The target is ribosomal RNA small subunit methyltransferase G from Microthrixaceae.

Target sequence: MTDRFELDGDQIQSMLEVLGDAQSLGFLGQGPVERHIDHALGFAEAWSDARPVLAPARIADLGSGGGVPGLVLAVVTEAHLLLIDGKSKRTDWLAEAAWRLGVQSRVTVLNRPAEEVGQDPEWRGTCDVVVARSFAGPAPTAECAAGLVQRGGVVVVSEPPEVTDRWNALAAAPLGFGPALLVDLPGGHYAVLIARDEPLESRFPRTWAAQKKRPLFGL

Starting minibinder: MKRHNLTPEAAYLAMILVRFGLRLTMRHAPDDEEAKKLYKELEGLYEKQRKGEKLTEEEKKRQDYIRERLKEKRKEMRRRLRERQRR

The predicted pose of the binder on its target:
Amino acid sequence: MTDRFELDGDQIQSMLEVLGDAQSLGFLGQGPVERHIDHALGFAEAWSDARPVLAPARIADLGSGGGVPGLVLAVVTEAHLLLIDGKSKRTDWLAEAAWRLGVQSRVTVLNRPAEEVGQDPEWRGTCDVVVARSFAGPAPTAECAAGLVQRGGVVVVSEPPEVTDRWNALAAAPLGFGPALLVDLPGGHYAVLIARDEPLESRFPRTWAAQKKRPLFGL
Amino acid sequence: MKRHNLTPEAAYLAMILVRFGLRLTMRHAPDDEEAKKLYKELEGLYEKQRKGEKLTEEEKKRQDYIRERLKEKRKEMRRRLRERQRR
């Protein structure tokens, strides 16, 4: 798990200011910043509860945007954070925010499509944990995450509170996940996807166009 | 020390982090009664600050002590967790 969750006052204030600025720039949803932080901590609670990846070495954040959950996790863990977003204004922000938070040495920001990163030998299959909040629908999220997560690793996806099972066809998809585990925590609602030991076929993740045209499930 | 000059918003965030730490302790080190008591006491000190109250000098020293003690406990918990992951 983490060894930094009792932050000092300067670290807490920096996190409030950085995430507040992300809101002002339009990269993070409105509302109390502490709610975003609590939601981000829930990802860590979810992976530790459902699968004991208790001290991840590398976490990827799909569609990191304003930096939630990725920047919060960089502050409260010792993991290397891979922050992925396709929009240059967002990735420029993420790099600045990481520097302001003092975590830049453990953060890699990639302005690339997530499916491209999941095919890159440098990154493919290297992440203990993959997290996603509002990245895409279930099938594209699972497919992009499958390319990044190591075998035996964990994917955590935020869930809307009143949504019925969007994941019931996940285990039948050729992505190497078991059935999704739905987890309700004080910080939010999550789906936990566990990558089995079975190797992922090299054709996954497919191009974004293919994923949109023929999602692997949820048809 | 600057960690003792929290705004109410920062104190509330500190309480969120403390509650998270307590939940992790209950899950991964449920027999550590000292940790559970220290987290609850630390939350109480941050609640004073969230309400706008100033901590006494004794309370500031206690807050510092609790934070350092919990830091030591987190190091031990992380060491144990890494050992389990390698097995």

All structures and binding effects described here are computed predictions rather than measurements.

## Variant 1: Q85M

Binder Q85, on helix 3, only grazes target P52 and V53. Q85M is modeled here, and it appears to leave binding about the same. The methionine rests against target P52, but that contact seems to add little. The starting design remains the running best.

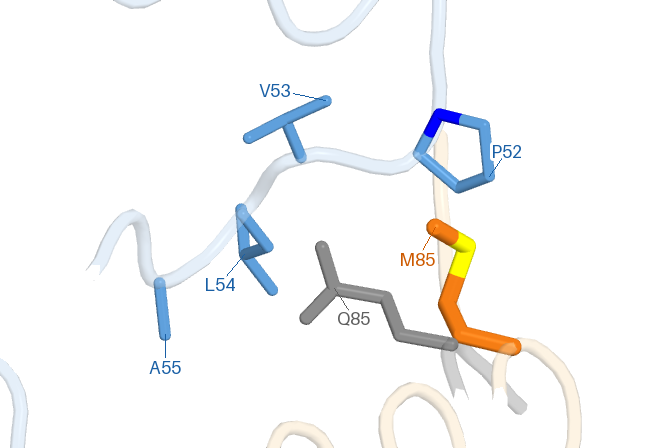
Q85M beside target P52, V53 and L54, with the old side chain gray, the new one orange and target residues blue. Only one of the repeated predictions is pictured each time, with dashes for its possible hydrogen bonds; the discussion ignores those that don't recur across predictions.

## Variant 2: R3N

R3, in the binder's N-terminal loop, brushes target D8 and G9. Incorporating R3N is predicted to boost affinity greatly. The asparagine hydrogen-bonds to the backbone of target L7 and G9 and sits against D8. A short amide probably suits this exposed backbone better than a long, flexible arginine. Elsewhere, binder E9 reaches target L16, while binder L6 leaves target G9. R3N is carried forward in the running best.

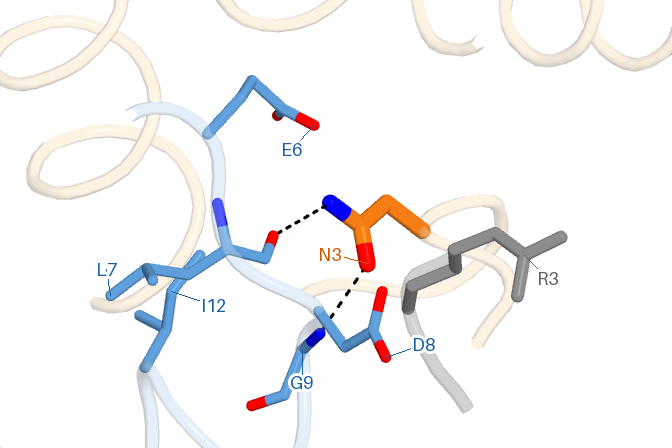
R3N beside target L7, D8 and G9.

## Variant 3: N3R+F20I

Binder N3 holds the target backbone, while F20 on helix 1 covers target F5, L41, A44 and E45. The N3R+F20I variant is predicted to bind about as well as the running best, which stays unchanged. R3 touches target D8 without the backbone bonds, and I20 keeps all its neighbors but A44.

The tie is surprising after variant 2. New contacts from binder A10 to target I12, and from binder E9 and L13 to target E34, may compensate, but other contacts are lost and the explanation is uncertain.

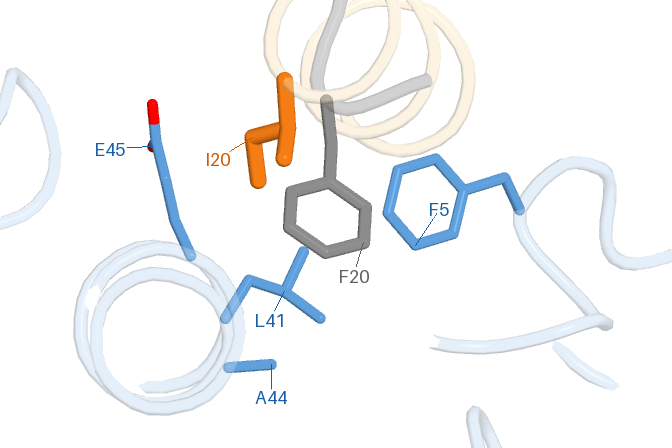
F20I among target F5, L41, A44 and E45.

## Variant 4: N3R+R67L

Binder R67, on helix 3, forms salt bridges with target E6 and D8 and, like binder N3, bonds to the target's L7 backbone. With N3R+R67L, the modeled complex seems more loosely bound than the running best. R3 has no stable contact, and L67 only leans on target E6. Losing the polar hold on this acidic loop is the likely cause, though the two swaps can't be separated.

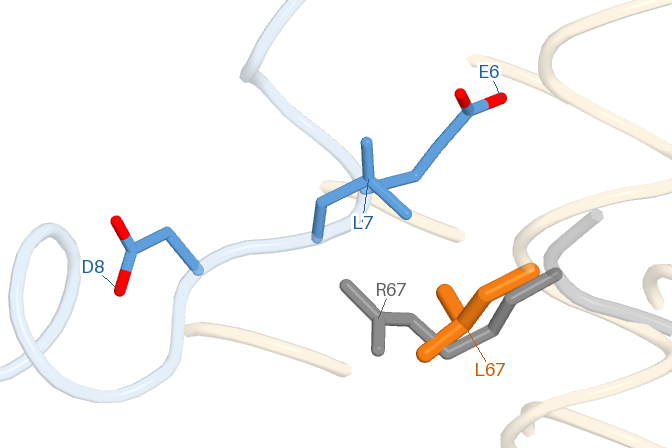
R67L beside target E6, L7 and D8.

## Variant 5: M1Y

The binder's first residue makes no lasting contact with the target. M1Y is modeled, and it appears to impair binding. The tyrosine finds no partner either. Binder K2 gains a salt bridge to target D10, but binder N3 loses its bond to target L7, so the cost may come indirectly from a rearranged loop.

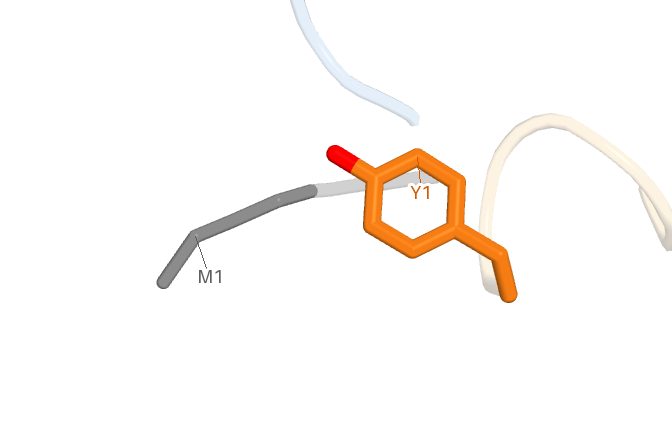
M1Y, with the old binder laid onto the new pose and no target residue close enough to draw.

## Variant 6: L17V+L70E

Binder L17, on helix 1, nestles against target L7 and L41, while L70 on helix 3 has no steady target contact. Incorporating L17V+L70E is predicted to reduce affinity sharply. V17 hardly reaches target F5 and L7, the binder shifts, and its N3 loses hold of the target loop. Valine probably underfills a hydrophobic spot, although a new charge at binder position 70 could also disturb the helical bundle.

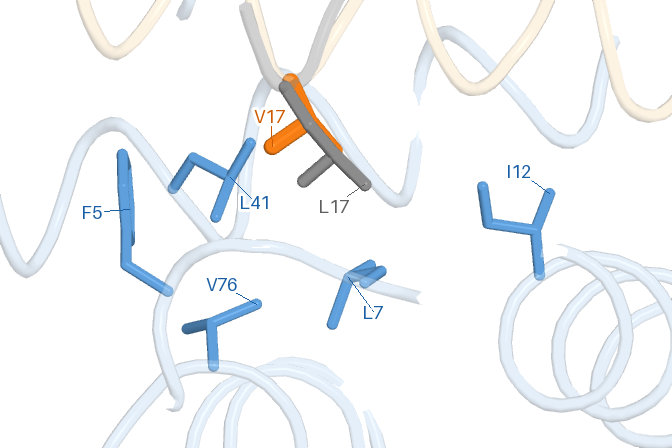
L17V among target F5, L7, I12 and L41.

## Variant 7: E9D+L13Y

On binder helix 1, E9 touches target L16, and L13 lies on target I12, L16 and I37. The E9D+L13Y variant is predicted to bind worse than the running best. The shorter D9 falls out of contact. Y13 keeps target L16 and I37 and bonds to the E34 backbone, but gives up I12. The new hydrogen bond apparently doesn't repay the lost packing, and either swap could be responsible.

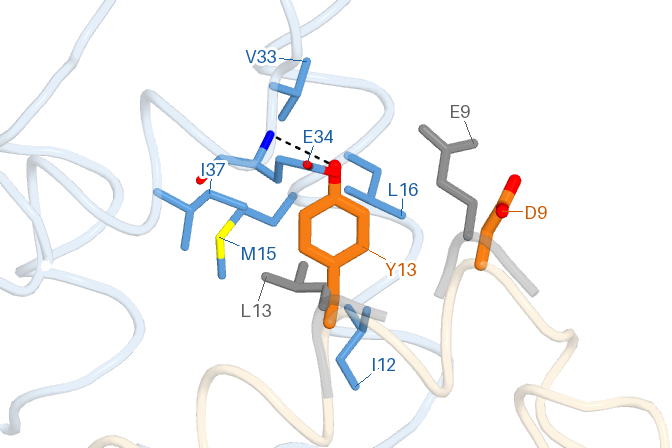
E9D+L13Y near target I12, L16, E34 and I37.

## Variant 8: L17G+L24A

Binder L17 contacts target L7 and L41, and L24, further along helix 1, meets target F5. With L17G+L24A, the computed complex seems more loosely bound. G17 only skims target F5, A24 has no stable contact, and the binder again changes position. Stripping away hydrophobic bulk is the likely problem, and glycine may also destabilize the helix.

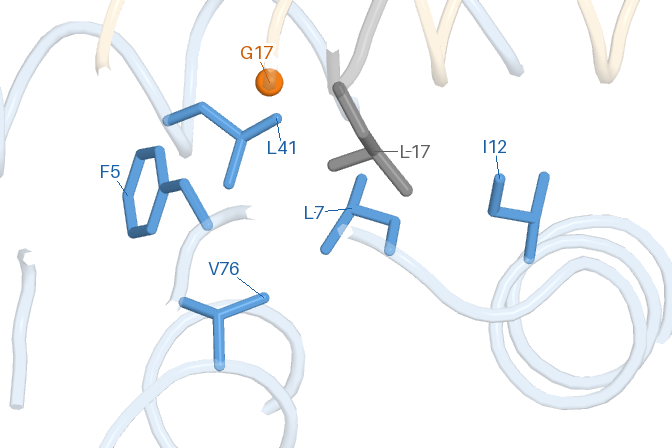
L17G among target F5, L7, I12 and L41.

## Variant 9: I16L

Binder I16, on helix 1, lies against target E34 and D38. The modeled swap is I16L, and it appears to weaken binding. Leucine touches the same residues, so the contacts don't explain the loss. Its different branching may simply fit less snugly.

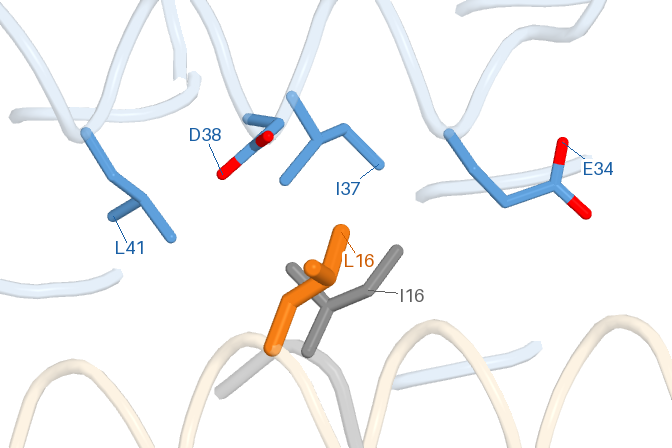
I16L beside target E34, I37 and D38.

## Variant 10: K2R+R67V

K2, in the binder's loop, grazes target G9, while binder R67 engages target E6, L7 and D8. Incorporating K2R+R67V is expected to reduce affinity. R2 behaves much like the lysine, but V67 loses the salt bridges and backbone bond and scarcely reaches target E6. Together with variant 4, this suggests that the acidic loop favors a long, positive side chain here, though neither variant isolates it.

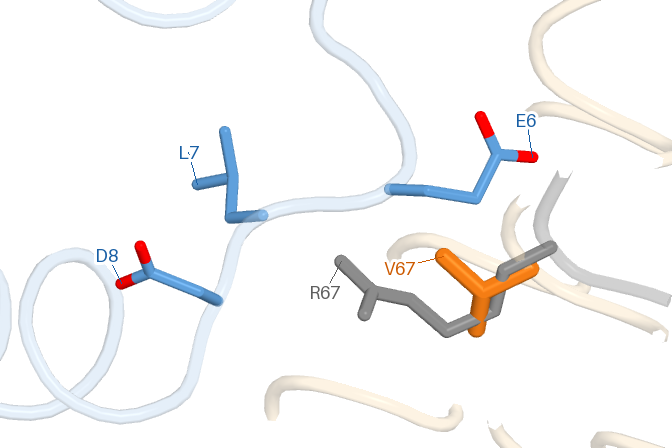
R67V beside target E6, L7 and D8.

## Variant 11: N3K+A14M

Binder N3 bonds to the backbone of target L7 and G9, and A14 on helix 1 lightly touches target I12. The N3K+A14M variant is predicted to bind worse. M14 now presses on target D8 and I12, but K3 makes no steady contact. The added packing probably fails to replace the asparagine's hydrogen bonds.

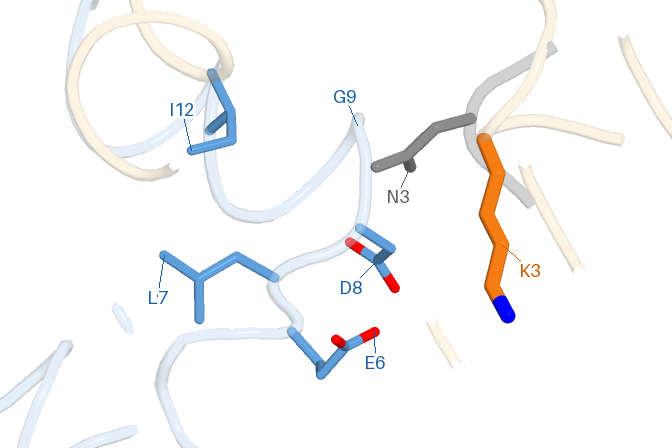
N3K near target L7, D8, G9 and I12.

## Variant 12: A14M+F20S

Binder A14 sits just within reach of target I12, and binder F20 spans target F5, L41, A44 and E45. With A14M+F20S, the modeled complex seems less tightly bound. M14 settles on target I12, but S20 only brushes target R4, and binder L24 loses target F5. Isoleucine kept most of position 20's contacts, so a small polar residue there is the likelier culprit, although A14M is never tested alone.

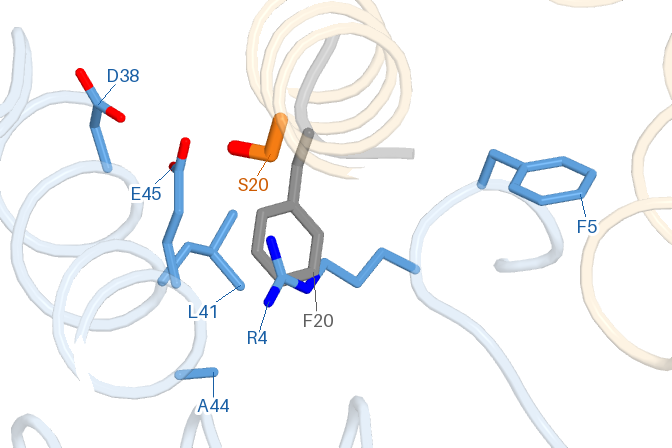
F20S near target R4, F5, L41 and E45.

## Variant 13: Y12Q

Binder Y12, on helix 1, rests on target E34. Y12Q is modeled, and it appears to leave binding essentially unaffected. Glutamine makes only glancing contact with that glutamate, suggesting that the ring contributes little. A salt bridge between binder R78 and target E78 also disappears without evident cost. The running best keeps Y12.

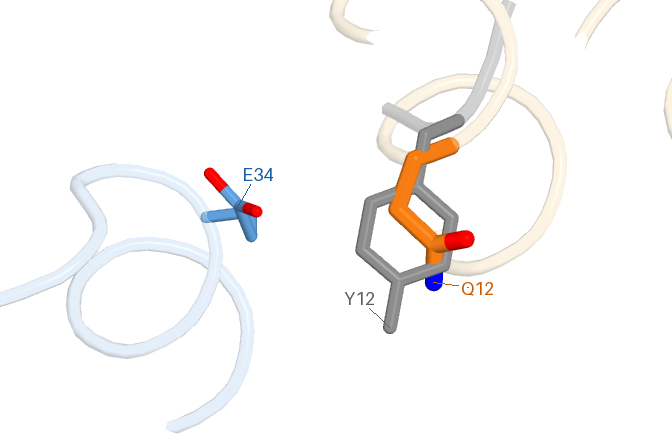
Y12Q beside target E34.

## Variant 14: I16N

Binder I16 offers a nonpolar surface to target E34 and D38. Incorporating I16N is predicted to lower affinity. The asparagine hydrogen-bonds to target D38 but loses the packing. Since leucine also fares worse, this spot seems to reward isoleucine's particular shape, despite its acidic neighbors.

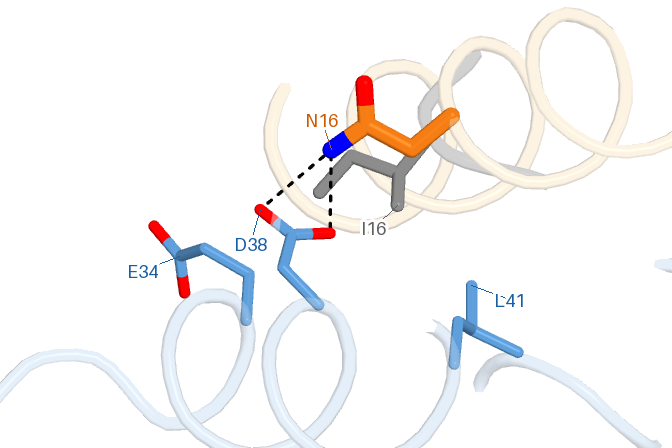
I16N beside target E34, D38 and L41.

## Variant 15: L13V+R78I

Binder L13 contacts target I12, L16 and I37, and R78 on helix 3 pairs with target E78. The L13V+R78I variant is predicted to bind better than the running best. V13 keeps the same partners, I78 trades the salt bridge for packing against target T2, D3 and L54, and binder L17 gains target I12. Closer packing along either helix could explain the gain, so neither swap gets sole credit. Both are carried forward.

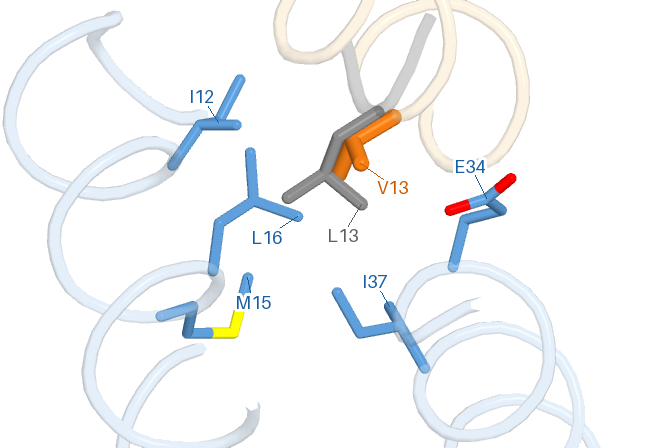
L13V among target I12, L16 and I37.

## What the target wants

The overall best is R3N+L13V+R78I, which has a confidently modeled interface and is predicted to bind far better than the start.

Final sequence: MKNHNLTPEAAYVAMILVRFGLRLTMRHAPDDEEAKKLYKELEGLYEKQRKGEKLTEEEKKRQDYIRERLKEKRKEMIRRLRERQRR

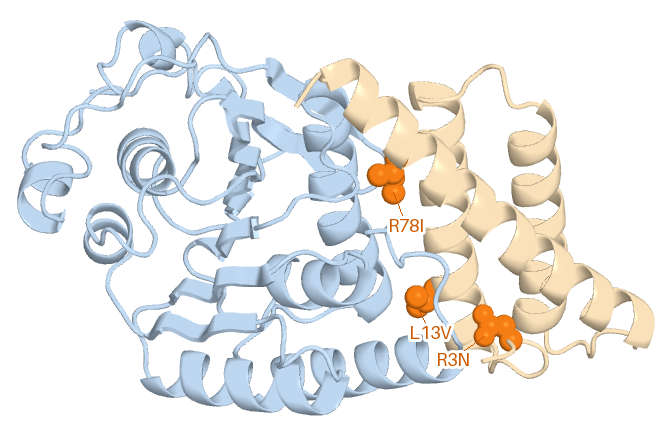
The final complex, with the target pale blue, the binder pale orange and side chains that differ from the start as orange spheres.

The predictions favor a hydrophobic face on binder helix 1. That means valine or leucine at 13 for target I12, L16 and I37, and isoleucine at 16 against target E34 and D38. It also means leucine at 17 and a sizable nonpolar residue at 20 for the patch around target F5, L7 and L41, with binder L24 alongside.

The target's E6 to G9 loop favors polar partners: asparagine at binder position 3 for its backbone, and arginine at 67 for its acids. Isoleucine at binder position 78 is favored at least together with V13, while positions 12 and 85 tolerate the swaps tried.

The predictions argue against shrinking the binder's central hydrophobic residues to very small ones, replacing its R67 with an aliphatic side chain, or trading close packing for a hydrogen bond. Even a residue with no target contact, such as binder M1, may not be free to change.